Target, a bacterial HEPN domain-containing protein: MDLNDLQNKGFIKPFKASTSQIRDRLNLAKRDIKTAKRLLGSDTDWAFSIAYNAVLQAARALMFAKGYRPATGEGQHIAAVRFAEVILGKELGDEIYIFDKMRSKRHRIIYDVSGSVSSQETKSAFEFAVRFVEIVEKNLSAE

Starting design, a 92-residue minibinder: SSSSEAAIRRLRGPIFRFLQRILMRADDIADDEDGIRAYYDALDTIADIVIAVRSGASAARRRLLSRRFRALLRASGESGESAEIILDYLDS

Folding the sequences together gives this model.
Amino acid sequence: MDLNDLQNKGFIKPFKASTSQIRDRLNLAKRDIKTAKRLLGSDTDWAFSIAYNAVLQAARALMFAKGYRPATGEGQHIAAVRFAEVILGKELGDEIYIFDKMRSKRHRIIYDVSGSVSSQETKSAFEFAVRFVEIVEKNLSAE
Amino acid sequence: SSSSEAAIRRLRGPIFRFLQRILMRADDIADDEDGIRAYYDALDTIADIVIAVRSGASAARRRLLSRRFRALLRASGESGESAEIILDYLDS
């Protein structure tokens, strides 16, 4: 599967992002990490959800940098996972697997009255979010 | 406490839905400093509300957060059932 396949399926579309738009997405991800950190001791479900959003925003920054943006609709999160898989998956398959697992878990947290993440699971997700944002930032700097 | 647990159970859904709308708007943030600052202020306000609910915040603290949350709603144009449920808690 390549970027043409993702575009033809309506997950992504061409977009000429400015340098400031790309940087703004990375800054949103870093801000999300700071907020998630504040919540680790207070609400694991929220900390997990915001850590996931940091990962999502970093993936969107990668998308902008490669000349794309997500299409609208529910599939935007899956599109971000698939896009990151195309760009990073050859070297970082474990990271893509973790990203997709977080996406699925966050969806369940929103709709599950009794299901929640453990403190350890949330801490692991937070640490992954920090690492993933760094991976994307490094990728964009190596241009 | 059981009072904090009841508040958490009542508010968790509304707060998640409001957070989701804030996060969805992140895709549409203009690349100006005011839009980005508004996003950060919104996220900080919601995080502070979550902490207040979990900790069983005093009436004084809830009134402060009510003022901040109302300012957020005016600035963003957000309204609806989730916002009303959160305000009912903060103003109680």
């Amino acid at each position: 599967m390549d970027l043409n396949d993702l575009q033809n399926k309506g997950f992504i579309k061409p977009f000429k992002a400015s340098t400031s738009q790309i940087r703004d997405r990375l800054n949103l991800a870093k801000r999300d990490i700071k907020t998630a950190k504040r919540l680790l001791g207070s609400d694991t479900d929220w900390a997990f959800s915001i850590a996931y959003n940091a990962v999502l925003q970093a993936a969107r920054a990668l998308m902008f940098a490669k000349g794309y943006r997500p299409a609208t609709g529910e599939g935007q999160h899956i599109a971000a996972v698939r896009f990151a898989e195309v760009i990073l998956g050859k070297e970082l398959g474990d990271e893509i697997y973790i990203f997709d697992k977080m996406r699925s878990k966050r969806h369940r947290i929103i709709y599950d009255v009794s299901g929640s993440v453990s403190s350890q699971e949330t801490k692991s997700a937070f640490e992954f979010a920090v690492r993933f944002v760094e991976i994307v930032e490094k990728n964009l700097s190596a241009e | 406490s059981s009072s904090s647990e009841a508040a958490i159970r009542r508010l968790r859904g509304p707060i998640f839905r409001f957070l989701q709308r804030i996060l969805m708007r992140a895709d549409d943030i203009a690349d100006d400093e005011d839009g980005i600052r508004a996003y950060y202020d919104a996220l900080d306000t919601i995080a502070d509300i979550v902490i207040a609910v979990r900790s069983g915040a005093s009436a004084a603290r809830r009134r402060l957060l009510s003022r901040r949350f109302r300012a957020l709603l005016r600035a963003s144009g957000e309204s609806g059932e989730s916002a009303e449920i959160i305000l009912d808690y903060l103003d109680s």

The site was mostly helical. It offered hydrophobic side chains, including the target's L28, L39, W46, I109 and I110, among charged ones such as R25, R31, R38, D43 and D45. The binder met it mainly with its first two helices. All structures and binding effects described here came from computation, not from measurement.

## Variant 1: position 86

With I to L at position 86, predicted binding held steady. Neither side chain, on the binder's fourth helix, kept a steady contact with the target, and the starting design remained the best so far.

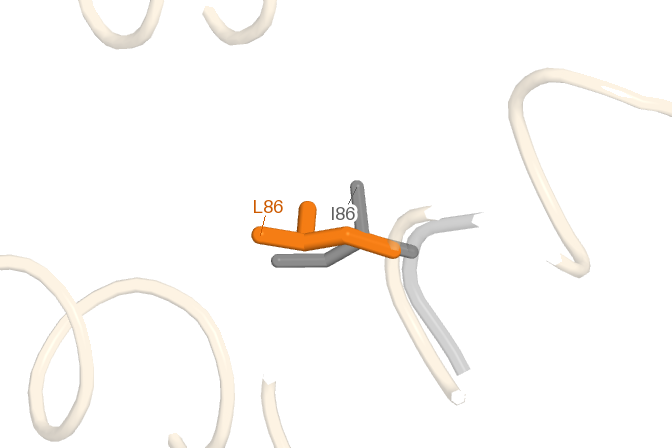
I to L at position 86, with the old side chain gray, the new one orange and no target residue (blue in the close-ups) near enough to draw. The close-ups each come from a single predicted structure, whose polar contacts are dashed; only those that persist from model to model count as bonds in the text.

## Variant 2: position 29

Binding after I to V at position 29 was predicted to be unchanged. This first-helix residue had no lasting target contact before or after, so shortening it probably mattered little.

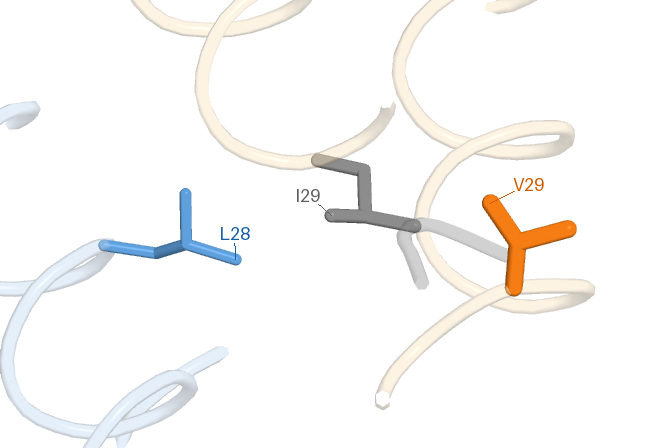
I to V at position 29, beside target L28.

## Variant 3: position 23

With L to R at position 23, the modelled binder appeared to bind less tightly. Both side chains lay against target N53, but arginine brought a charge without finding an acidic partner, a possible cost. Binder L43 also lost touch with target T35.

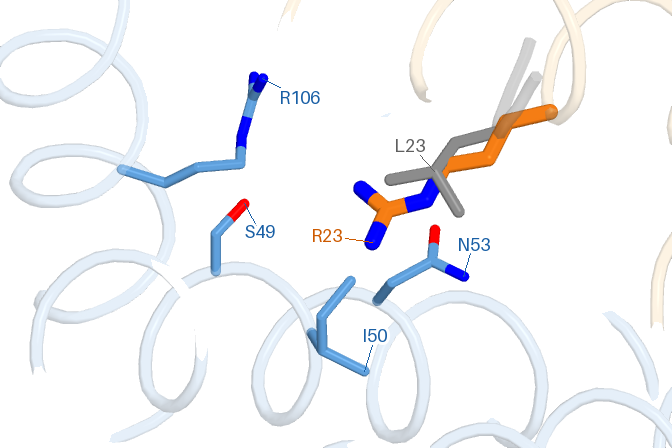
L to R at position 23, near target N53 and R106.

## Variant 4: positions 50, 51 and 54

Together, V to R at position 50, I to H at position 51 and R to N at position 54 were predicted to make a poorer binder. On the second helix, the new R50 paired with target D43 and still touched target W46. However, positions 50 and 51 both let go of target L39, and N54 lost arginine's contacts with target S42 and D43. The salt bridge had effectively moved while hydrophobic packing disappeared, which may explain the decline.

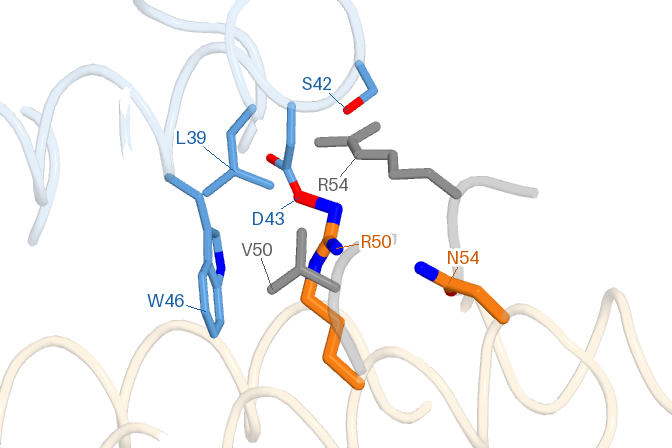
V to R at position 50 and R to N at position 54, with target L39, D43 and W46.

## Variant 5: position 47

On changing A to Q at position 47, predicted binding dropped. The alanine had only grazed target T35, R38 and L39. The variant could not be placed reliably on the target, so crowding by the longer, polar glutamine was only a possible explanation.

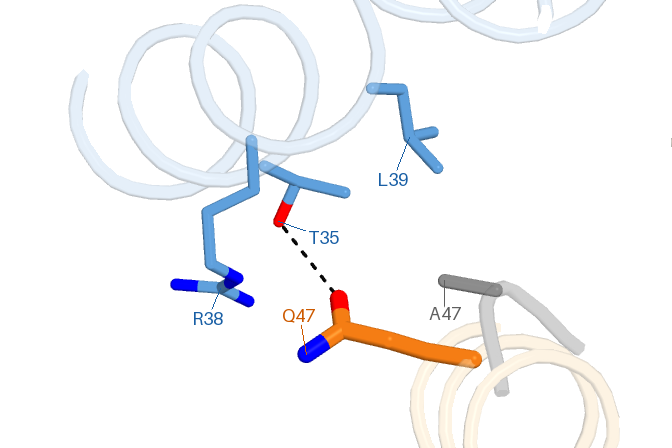
A to Q at position 47, with target T35, R38 and L39.

## Variant 6: positions 16, 47 and 50

Computed binding after F to L at position 16, A to V at position 47 and V to K at position 50 was about the same. The binder shifted, and L16 kept target I109 and I110 but lost W46 and S49. Meanwhile, V47 rested on target R38 and L39, and K50 retained valine's packing while adding a salt bridge to target D43. Gains and losses may have cancelled.

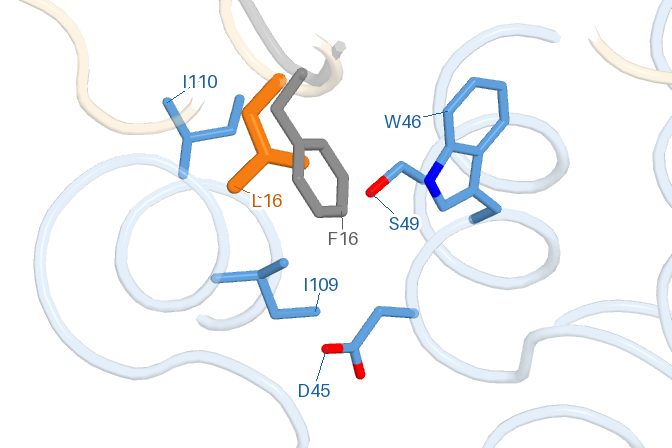
F to L at position 16, with target W46, I109 and I110.

## Variant 7: position 19

With L to M at position 19, the binder appeared in the prediction to bind just as tightly. Leucine had touched target W46 and I50, whereas the flexible methionine reached only W46. The contact with I50 therefore seemed dispensable.

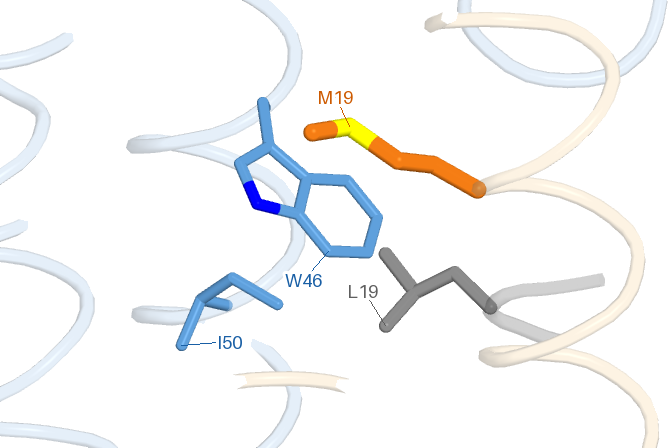
L to M at position 19, with target W46 and I50.

## Variant 8: position 40

Against the best design so far, Y to S at position 40 was predicted to leave binding much as it was. Serine gave up the ring's packing on target L28 but still touched target R31 and formed a hydrogen bond to it, perhaps in compensation.

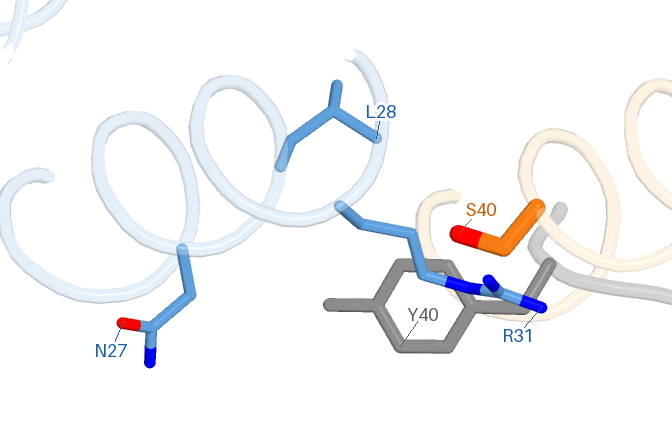
Y to S at position 40, with target L28 and R31.

## Variant 9: position 19

For L to V at position 19, modelled binding stayed level, although the binder shifted. Like methionine, valine kept target W46 and lost I50, suggesting that hydrophobic side chains of several shapes could serve here.

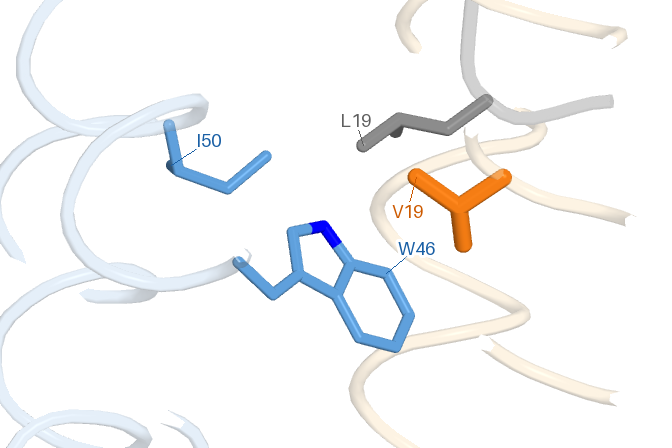
L to V at position 19, with target W46 and I50.

## Variant 10: positions 19, 47 and 50

Predicted binding after L to I at position 19, A to F at position 47 and V to I at position 50 was greatly reduced. No dependable bound structure emerged. The substitutions at 19 and 50, both formerly against target W46, were conservative, so the large ring at 47 was the likeliest culprit, though it was not tested alone.

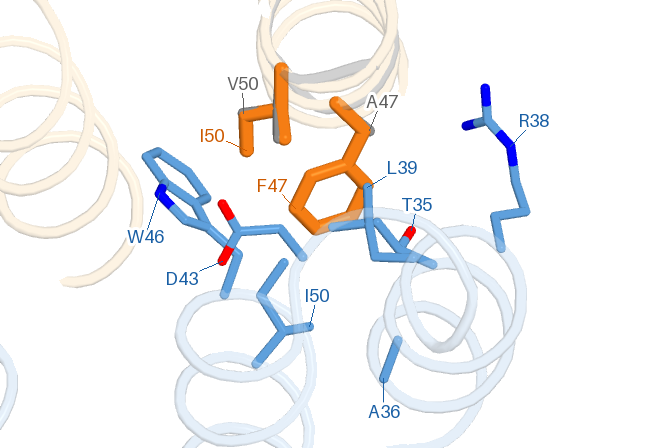
A to F at position 47 and V to I at position 50, laid onto the earlier design's pose near target L39 and W46.

## Variant 11: positions 36, 44 and 47

With I to R at position 36, D to Y at position 44 and A to Q at position 47, the modelled binder appeared to bind far less tightly. Its placement was again uncertain. Binder I36 had lain against target D24, and binder D44 had paired with target R31 and R38. Removing that acid may have compounded the harm predicted for Q47 alone.

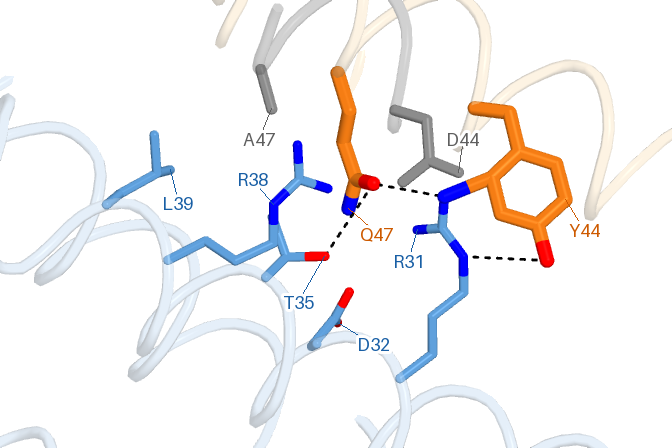
A to Q at position 47 and D to Y at position 44, with target R31, R38 and L39.

## Variant 12: positions 29, 40 and 44

The combination of I to L at position 29, Y to F at position 40 and D to E at position 44 was predicted to make a better binder. In a shifted pose, F40 kept target L28 and exchanged R31 for D32 and Q57. The longer E44 preserved the salt bridges to target R31 and R38 and added a hydrogen bond to target T35, while L29 made no steady contact. No single substitution could be credited, and all three were carried forward as the best design so far.

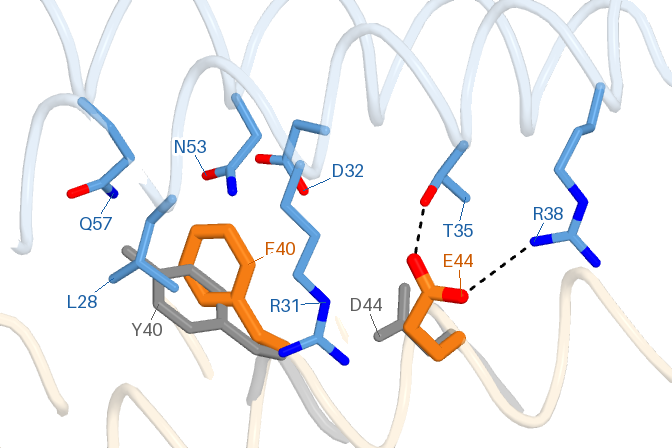
Y to F at position 40 and D to E at position 44, with the old binder laid onto the new pose near target L28, R31, T35 and R38.

## Variant 13: positions 36, 41 and 51

After I to R at position 36, D to N at position 41 and I to E at position 51, predicted binding fell sharply. The binder moved, with R36 forming a salt bridge to target D24 and E51 to target R38. Yet N41 lost aspartate's pairing with target R31, and position 51 no longer covered target L39. As in variant 4, new charge pairs apparently failed to offset the losses.

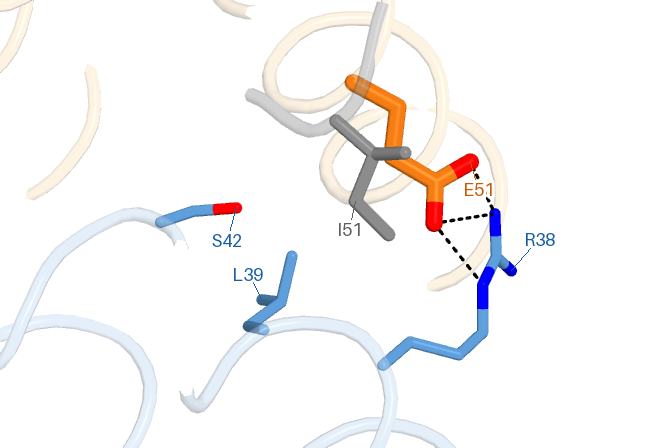
I to E at position 51, with target R38 and L39.

## Variant 14: position 16

Binding after F to M at position 16 was reduced in the prediction. In the best design so far, the ring had rested on target D45, I109 and V113. Methionine only brushed that region, and the binder shifted. The flexible chain probably filled this patch less well.

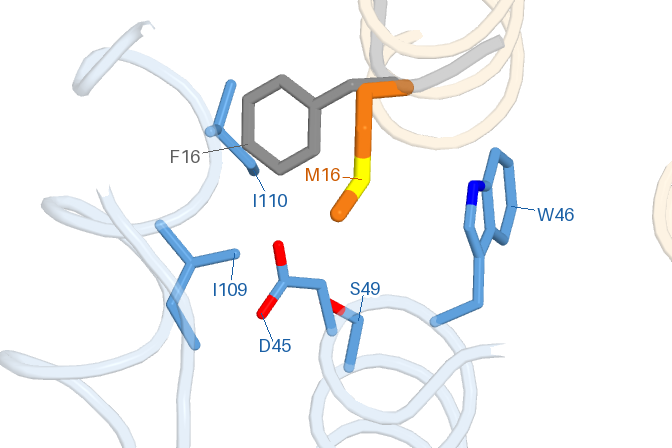
F to M at position 16, with the old binder laid onto the new pose near target D45, W46 and I109.

## Variant 15: position 24

With M to D at position 24, the binder was predicted to bind far more tightly. This first-helix methionine had touched target I110, whereas aspartate formed a salt bridge with target R106. The pose also changed, pairing binder R12 with target D43 and D45 and bringing binder F16 onto target W46. Those latter contacts had also appeared in variant 13, so the pairing with R106 was the more distinctive explanation. This became the best design so far.

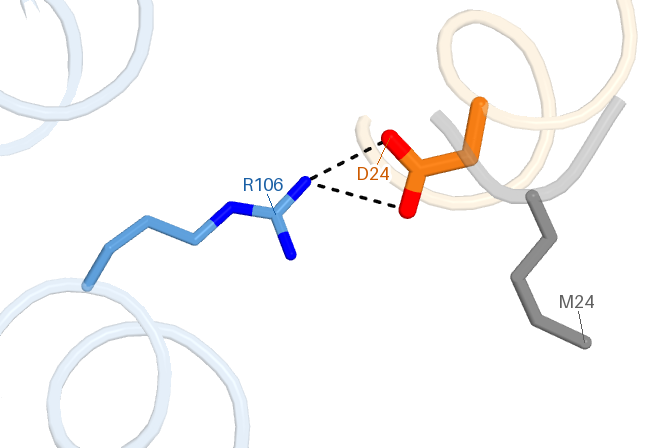
M to D at position 24, with the old binder laid onto the new pose beside target R106.

## Variant 16: positions 16, 44 and 47

Combining F to M at position 16, E to W at position 44 and A to Y at position 47 was predicted to give a much poorer binder. M16 lost target I110, and W44 leaned on target R31, which glutamate had by then only skimmed. Y47 left target L39 for D32, T35 and I50 as the binder shifted. Bulk at 47 was again suspect, although M16 had also fared worse alone.

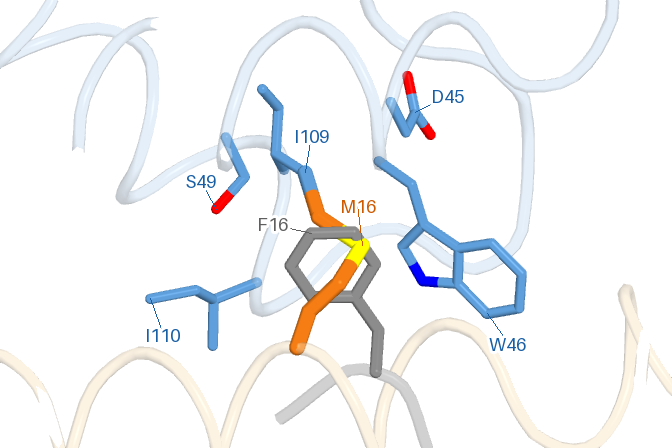
F to M at position 16, with target W46, I109 and I110.

## Variant 17: position 27

With D to W at position 27, computed binding held steady. Aspartate had paired with target R25 and R60 and hydrogen-bonded to Q57. Tryptophan instead spread over target N53, L56, Q57 and R60, with a backbone hydrogen bond to R25. Broad packing seemed to replace the charge pairing, and the substitution was not kept.

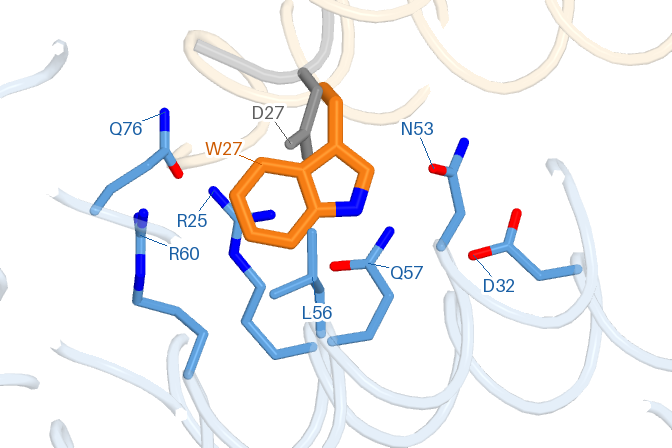
D to W at position 27, with target R25, N53, Q57 and R60.

## What the target wanted

The best design overall was variant 15, predicted to bind far better than the start. It carried M to D at position 24, I to L at position 29, Y to F at position 40 and D to E at position 44.

Final sequence: SSSSEAAIRRLRGPIFRFLQRILDRADDLADDEDGIRAYFDALETIADIVIAVRSGASAARRRLLSRRFRALLRASGESGESAEIILDYLDS

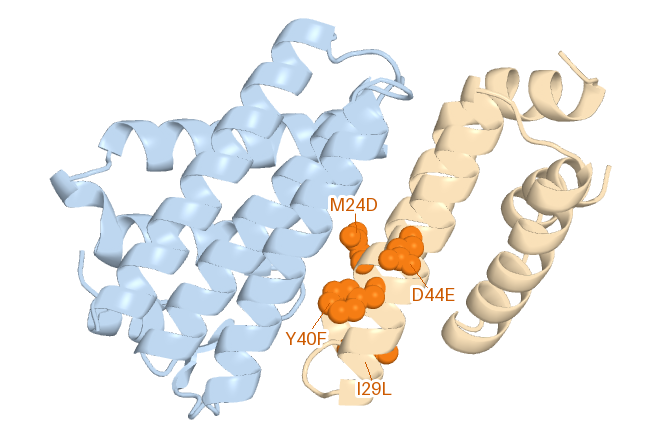
The final complex, with the target pale blue, the binder pale orange and side chains that differ from the start as orange spheres.

The predictions favored hydrophobic packing flanked by matched charges. On the first helix, that meant phenylalanine rather than methionine at 16 against target W46, I109 and I110, a hydrophobic residue at 19, and above all aspartate at 24 facing target R106. Binder R12 and R54 met the target's acidic D43 and D45 patch, while binder D27, D31 and D48 met target arginines, although 27 also accepted tryptophan.

On the second helix, binder I36, Y39 and F40 covered target L28, with serine tolerated at 40 in the starting design. Binder A47, V50 and I51 covered target L39. The predictions favored keeping 47 small, with valine tolerated in one combination, and 51 hydrophobic. They argued against arginine at 23, long or aromatic side chains at 47, and giving up the packing on target L39 for a salt bridge.